# Editing a minibinder against a bacterial NIPSNAP domain-containing protein

Target, a bacterial NIPSNAP domain-containing protein: MLTERLTFRAKYGHGDELVALFKEMFASVAAQQGVVGARIYTDATGPMFSVINEMDFVDRAAYASAFSSENEMYAEPEFQAWFARMQAITESGERQLLNMEKLA

Starting binder: SRKLSPEEAEILMEAMQFVLEYIEKKGLKLTPEKKDFIKKVLPFFGFSPEEIEFIMDMFDEYEKAQQ

Modelled complex:
Amino acid sequence: MLTERLTFRAKYGHGDELVALFKEMFASVAAQQGVVGARIYTDATGPMFSVINEMDFVDRAAYASAFSSENEMYAEPEFQAWFARMQAITESGERQLLNMEKLA
Amino acid sequence: SRKLSPEEAEILMEAMQFVLEYIEKKGLKLTPEKKDFIKKVLPFFGFSPEEIEFIMDMFDEYEKAQQ
């Protein structure tokens, strides 16, 4: 099972606004086949204005399918408008793709 | 490609195969404008220069194979 973690730093004071922008996309993202979990975190302690998205994929094929769906979405005017809004209030983003290890 | 780990390259190659298969099956055009927008989006979502180069190289190889 794979988790994609996207860690964003919102511009000063824009943390709640950035969370709202990611929630706008949640329904379409969560509907993708092979997505088995999705979460948004904000900092309880610093760094300030951190917004972290995690999405869990059942396997590499599910991840590849989601990657392809996102690529299709990039050409859509609705996404481009959303991206412009997100970019305007975000300083940076980092990405990890993580293998989930079993504990038991 | 040479800067990615074998696992990173394999995952990214698998993901790009899905992308290119969809483009081919739907008869979509990969315009320069679309490629430029993808190059703008990927760094912002935390893709490394090495990952982006790998992705764009796969688009370029696909286009060469079509001609």

All structures and outcomes described here are model predictions, and none was tested by experiment.

## A to S at position 15

Following the edit of A to S at position 15, the binder was predicted to bind the target far more weakly than its parent, the best design so far. A15, in the binder's first helix, rested against the target's A64 and F67, and serine kept those neighbours. The likely problem was chemical: a hydroxyl is costly to bury against nonpolar groups without a hydrogen-bond partner. The starting design remained the parent.

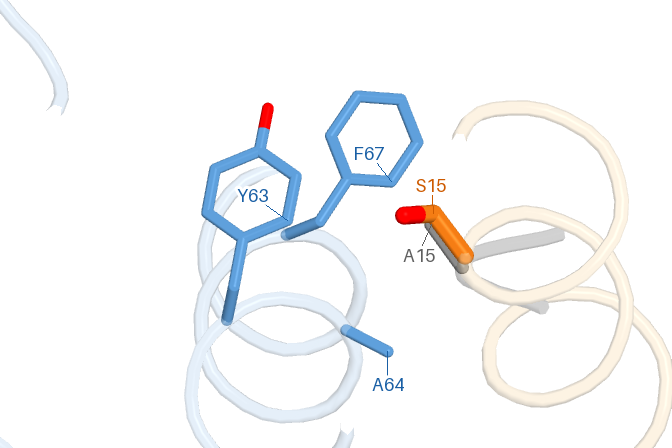
A to S at position 15 beside the target's Y63, A64 and F67, with the old side chain gray, the new one orange and target residues blue. In every panel, a dashed line is a polar contact in that particular model; only those that persist from model to model count as bonds in the text.

## K to E at position 34

The binder with K to E at position 34 was predicted to underperform the parent by a wide margin. K34, in the second helix, lay against the target's A75, whereas glutamate only grazed it. That small loss hardly explained the result. The reversed charge may have mattered more, since this stretch of the target includes the acidic E72.

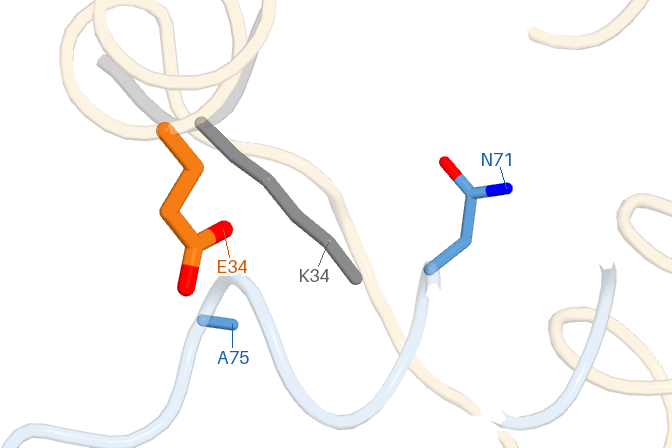
K to E at position 34, with the target's N71 and A75.

## V to S at position 41

Carrying V to S at position 41, the binder formed a weaker predicted interaction than the parent did. V41, in the second helix, nestled among the target's Y74, F79 and F83, but serine reached only F83. The binder's F45 also exchanged its contact with the target's F8 for one with Y74. A small polar side chain probably left this aromatic cluster poorly filled.

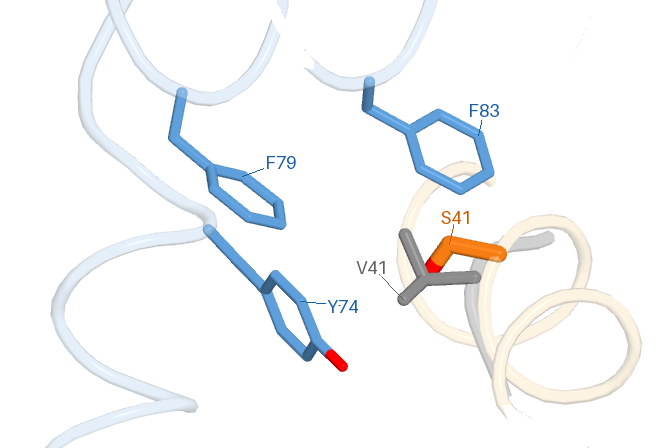
V to S at position 41, with the target's Y74, F79 and F83.

## F to H at position 18 and V to T at position 41

Introducing F to H at position 18 and V to T at position 41 greatly decreased the predicted affinity. In the first helix, F18 had covered the target's A64 and S65. Histidine kept A64, lost S65 and showed a backbone hydrogen bond to S68. Threonine at 41 kept Y74 and F83 but lost F79. Elsewhere, the binder's E14 lost its salt bridge to the target's R60, and its F37 parted from Y74. Both edits made a hydrophobic contact more polar, and their effects could not be separated.

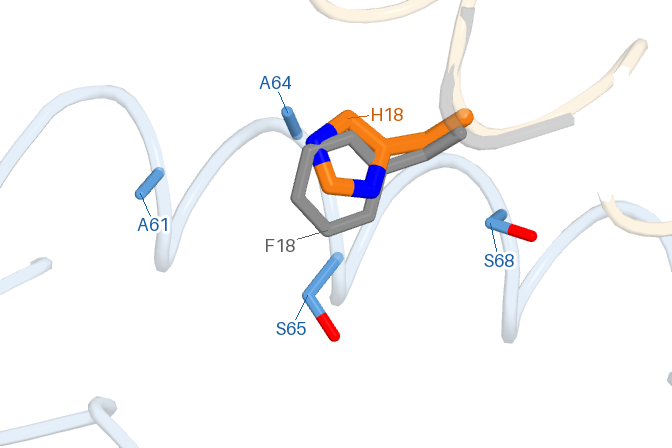
F to H at position 18, with the target's A61, A64, S65 and S68.

## E to A at position 10

All told, the variant with E to A at position 10 was predicted to bind more weakly. E10, in the first helix, formed a salt bridge with the target's R60, which the short, uncharged alanine scarcely reached. The binder's E14 settled against R60, but this apparently did not make up for the lost charge pair.

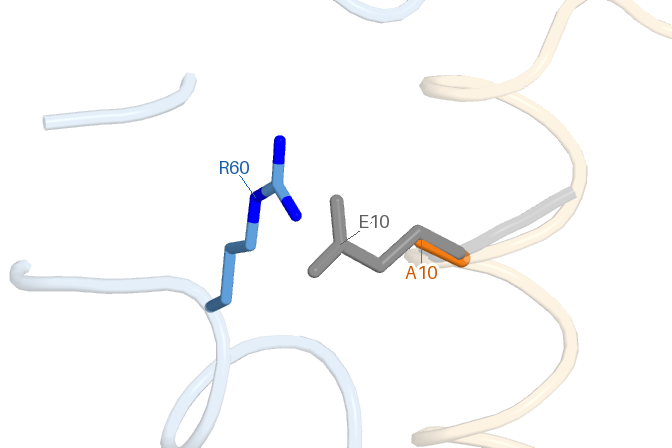
E to A at position 10, with the target's R60.

## V to M at position 41

The predicted result for V to M at position 41 was a setback. Methionine met the same target residues as valine, Y74, F79 and F83, so the contacts did not explain it. One possibility is that a long, flexible side chain gave up more freedom on binding than a compact, branched one.

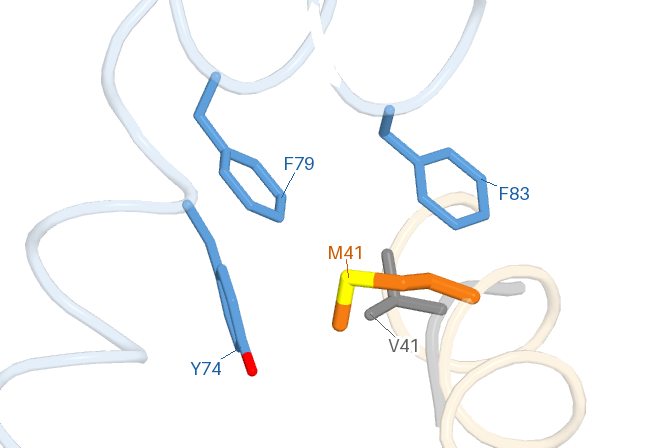
V to M at position 41, with the target's Y74, F79 and F83.

## F to L at position 37 and L to Q at position 42

Following F to L at position 37 and L to Q at position 42, predicted binding was much weaker. Both positions lie in the second helix. F37 had spread across the target's Y74, F79, Q80 and F83, while L42 just brushed Y74. The variant could not be placed reliably on the target, so its new contacts were unknown. Removing a broad aromatic ring and making a hydrophobic residue polar were both plausible causes.

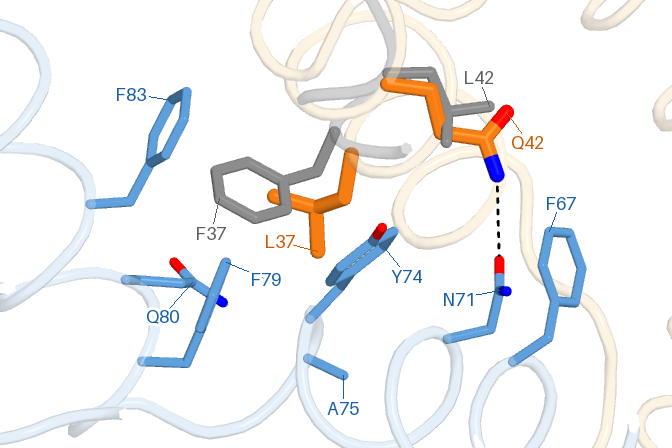
F to L at position 37 and L to Q at position 42, with target residues including Y74, F79, Q80 and F83.

## I to T at position 38

The binder with I to T at position 38 was predicted to outbind the parent. Both isoleucine and threonine, in the second helix, made only glancing contact with the target's N71 and Y74. The differences appeared nearby. The binder's K34 gained hydrogen bonds to N71, including its backbone, and L42 closed onto Y74, although F37 lost contact with F83. The smaller side chain may have let the helix seat itself better, an example of how an edit can act through its neighbours. This variant became the parent.

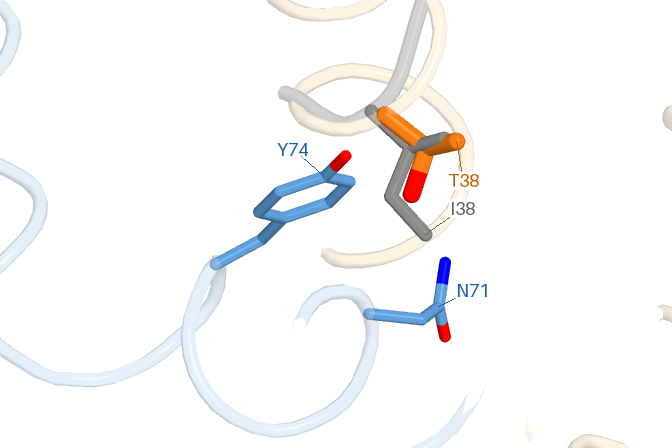
I to T at position 38, with the target's N71 and Y74.

## A to L at position 15

Carrying A to L at position 15, the binder formed a far weaker predicted interaction than the parent did. Leucine kept the target's A64 and F67 and added Y63, and new contacts with R60, S68 and E72 appeared elsewhere. However, the binder's E7 and E10 lost their salt bridges to R60, and E7 lost its hydrogen bond to N99. The extra bulk probably displaced the first helix. Taken with the serine variant, this suggested that position 15 needed to be both small and nonpolar.

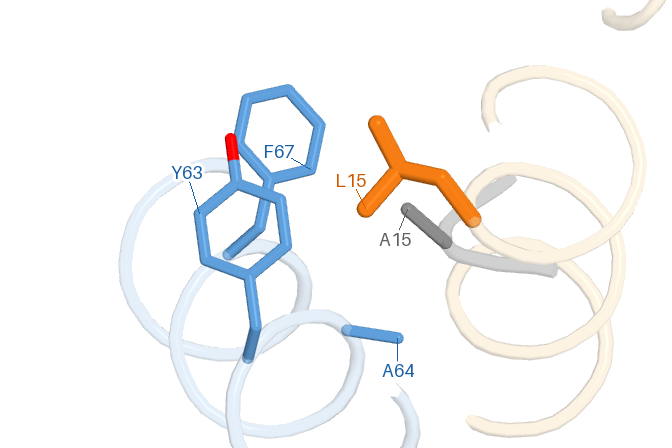
A to L at position 15, with the target's Y63, A64 and F67.

## I to M at position 11 and F to I at position 59

Introducing I to M at position 11 and F to I at position 59 sharply decreased the predicted affinity, and no dependable binding arrangement emerged. I11, in the first helix, had fitted against the target's R60, Y63 and L97. F59, in the third helix, had only skimmed N71. Methionine may have fitted the interface less well, or losing the phenylalanine may have disturbed the binder's own packing. Neither edit could be singled out.

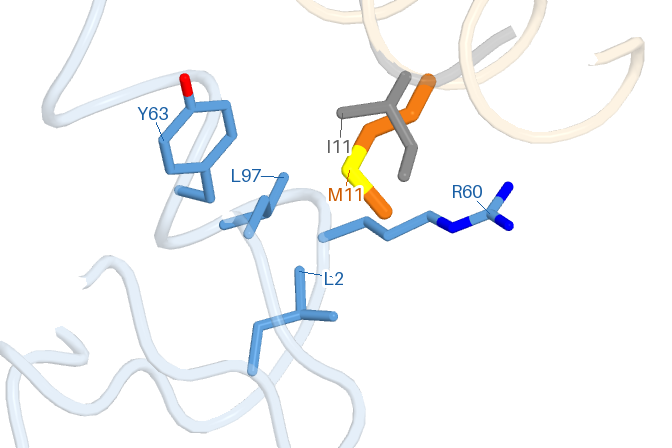
I to M at position 11, with the variant laid onto the parent's pose beside the target's L2, R60, Y63 and L97.

## L to H at position 42

All told, the variant with L to H at position 42 was predicted to bind far more weakly. In the parent, L42 leaned on the target's Y74. With histidine, the binder's position on the target became uncertain. A rigid, polar ring probably suited this spot poorly, whether against Y74 or within the binder's own fold.

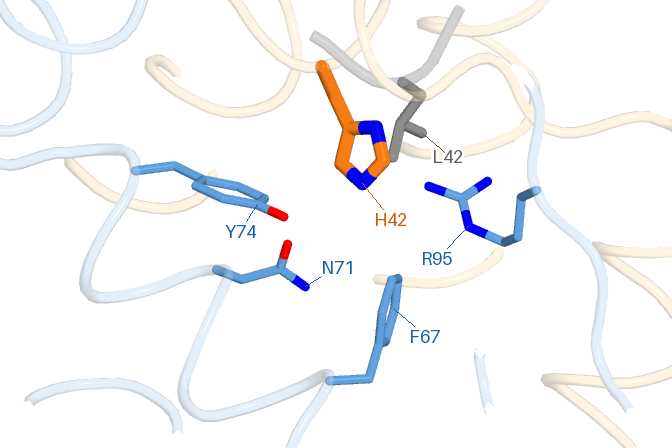
L to H at position 42, with the target's F67, N71, Y74 and R95.

## K to E at position 40

For K to E at position 40, the prediction was a roughly neutral change, and the edit was not kept. In this parent, K40 of the second helix lightly touched the target's F83, and glutamate touched F83 and Q87 just as lightly. Charge reversal was probably tolerated here, unlike at position 34, because the side chain sat at the rim of the interface without a close partner.

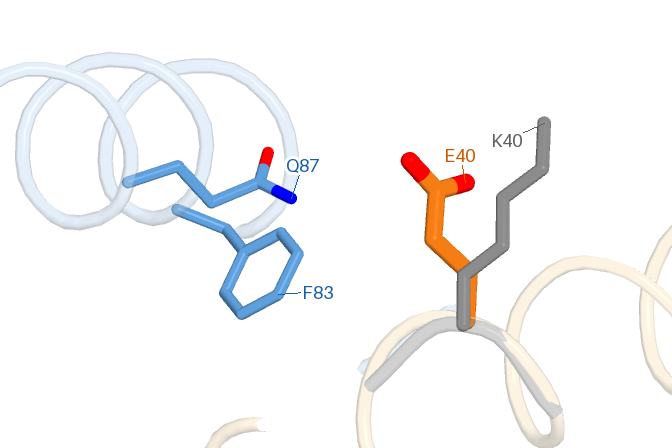
K to E at position 40, with the target's F83 and Q87.

## V to L at position 41

Following V to L at position 41, the binder was predicted to bind about as strongly as before. Leucine retained the target's Y74, F79 and F83. The binder's F37 regained F83, while K34 lost its hydrogen bonds to N71 and L42 left Y74. These shifts may have balanced out. The aromatic cluster seemed to accept a second branched hydrophobic side chain, but the parent kept its valine.

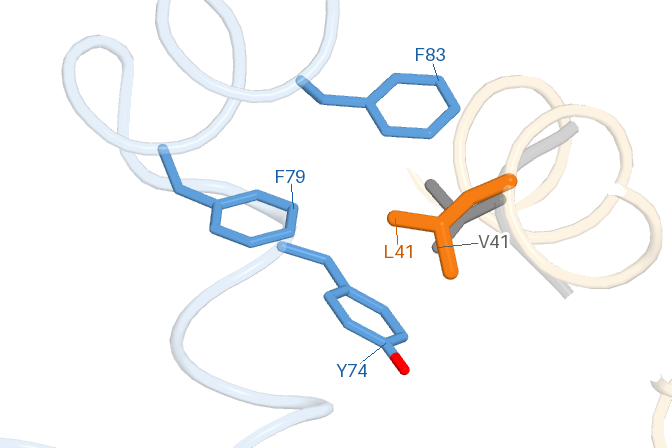
V to L at position 41, with the target's Y74, F79 and F83.

## F to N at position 59

The binder with F to N at position 59 fell far short of the parent in predicted binding, and its placement on the target was unreliable. The faint contact between F59 and the target's N71 could hardly account for so large an effect. More likely, the phenylalanine helped hold the binder's helices together, a job for which a small polar asparagine is poorly suited.

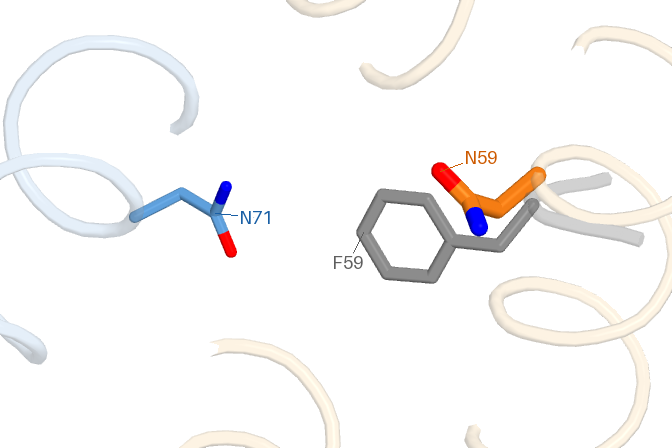
F to N at position 59, with the target's N71.

## K to L at position 34

Carrying K to L at position 34, the binder formed a weaker predicted interaction than the parent did. Leucine lay against the target's Y74 and A75 but could not make lysine's hydrogen bonds to N71. The binder's F37 regained F83, and L42 lost Y74. The leucine variant at position 41 had lost the same hydrogen bonds at little net cost, so they may not have been the whole explanation. Both replacements of K34 also removed a positive charge near the target's E72.

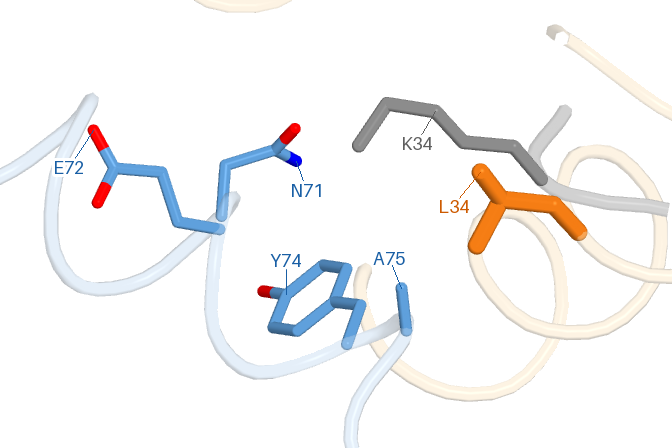
K to L at position 34, with the target's N71, E72, Y74 and A75.

## V to A at position 41 and F to Q at position 59

Introducing V to A at position 41 and F to Q at position 59 decreased the predicted affinity substantially. Like serine earlier, A41 reached the target's F83 but not Y74 or F79, and Q59 made no consistent contact with the target. The binder's F37 regained F83, but K34 lost its hydrogen bond to the N71 backbone and L42 lost Y74. An underfilled aromatic cluster and a loosened binder core could each have contributed.

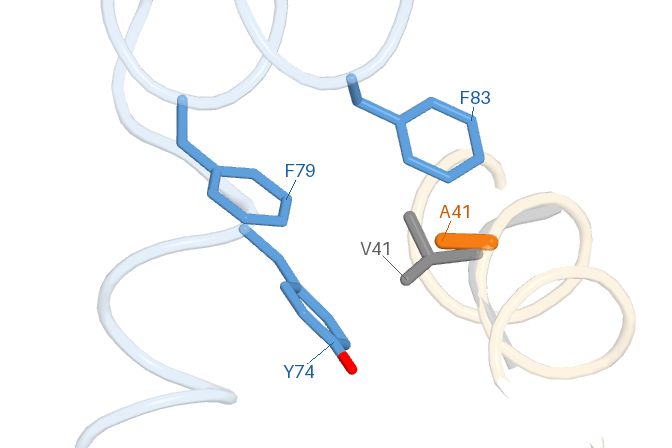
V to A at position 41, with the target's Y74, F79 and F83.

## E to V at position 14

All told, the variant with E to V at position 14 was predicted to bind much like the parent, and it was not carried forward. E14, in the first helix, formed a salt bridge with the target's R60. Valine gave this up and only grazed A64, while the binder's L42 slipped off Y74. This salt bridge therefore seemed dispensable, perhaps because E7 and E10 still paired with the same arginine.

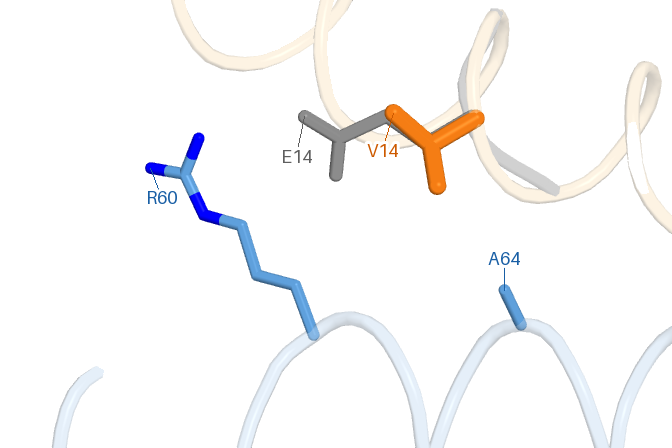
E to V at position 14, with the target's R60 and A64.

## E to L at position 14 and K to R at position 25

The predicted result for E to L at position 14 with K to R at position 25 was an improvement. In place of the salt bridge, L14 made close contact with the target's R60 and A64. Leucine reaches farther than valine, and the hydrocarbon stem of an arginine can serve as a packing surface. Neither lysine nor arginine at position 25, also in the first helix, contacted the target steadily. The contacts thus pointed toward L14, but neither edit was tried alone. Both passed into the new parent.

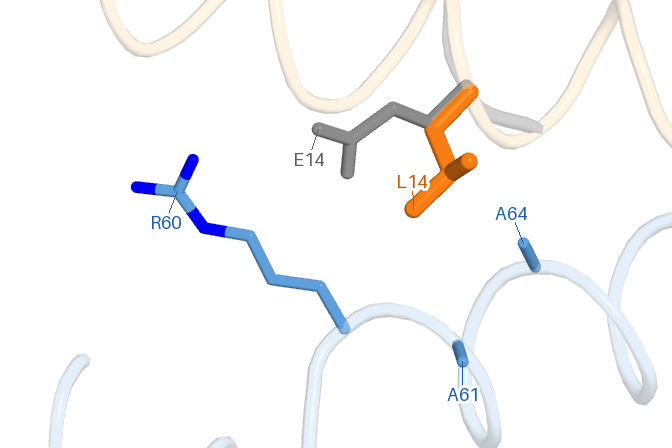
E to L at position 14, with the target's R60, A61 and A64.

## K to E at position 40 and L to H at position 42

Following K to E at position 40 and L to H at position 42, predicted binding was far weaker. K40 had been in marginal contact with the target's F83 and L42 in firm contact with Y74, but the variant had no well-defined place on the target. On the previous parent, the edit at 40 alone had been about neutral and the edit at 42 alone very damaging, so histidine was the likely cause. The parent was retained.

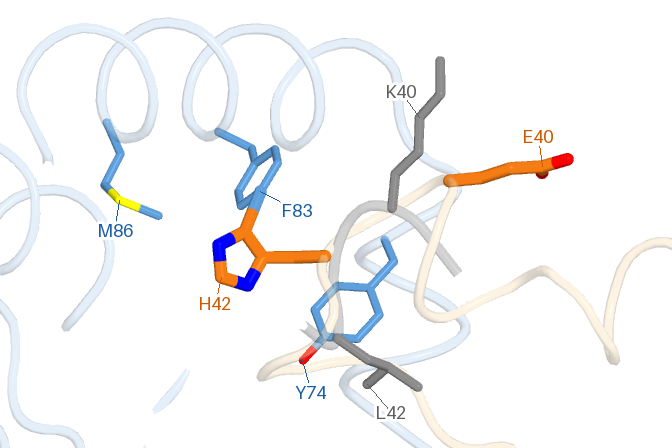
L to H at position 42 and K to E at position 40, with the target's Y74, F83 and M86.

## The final design

The best design combined I to T at position 38, E to L at position 14 and K to R at position 25. It was predicted to bind far better than the starting design, with a confidently modelled interface.

Final binder: SRKLSPEEAEILMLAMQFVLEYIERKGLKLTPEKKDFTKKVLPFFGFSPEEIEFIMDMFDEYEKAQQ

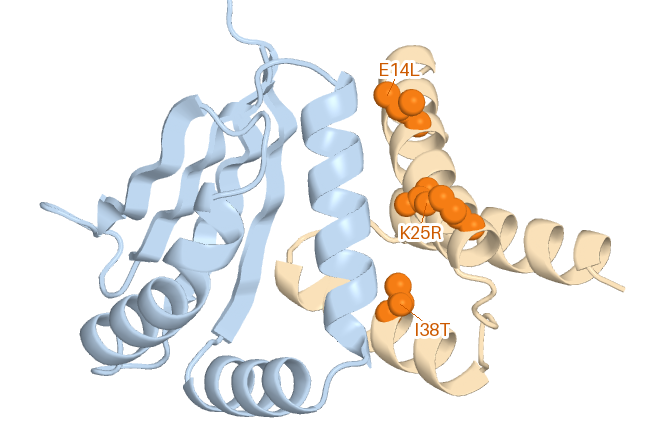
The final complex, with the target pale blue, the binder pale orange and the side chains that differ from the start shown as orange spheres.

## What this target wants from a binder

Along the first helix, the predictions favored acidic residues at 7 and 10 facing the target's R60, with only position 10 tested directly. Hydrophobic I11, L14, A15, M16, F18 and V19 covered the target from R60 to N71. Position 15 did best as alanine, while position 14 could give up its charge, and leucine there was part of a predicted gain.

Along the second helix, the predictions favored hydrophobic side chains against the target's Y74, F79 and F83: valine or leucine at 41 and leucine at 42, alongside F37, F44 and F45. Lysine was preferred at 34, beside N71, and threonine over isoleucine at 38, while position 40 accepted either charge. The binder's F47 and E51 met the target's R95 in the final model but, like F44 and F45, were never edited.

The predictions argued against added polarity or bulk at 15, removal of the charge at 10 or 34, small side chains or methionine at 41, and polar residues at 42. They also favored keeping F59, which hardly met the target but probably supported the fold that presented the interface.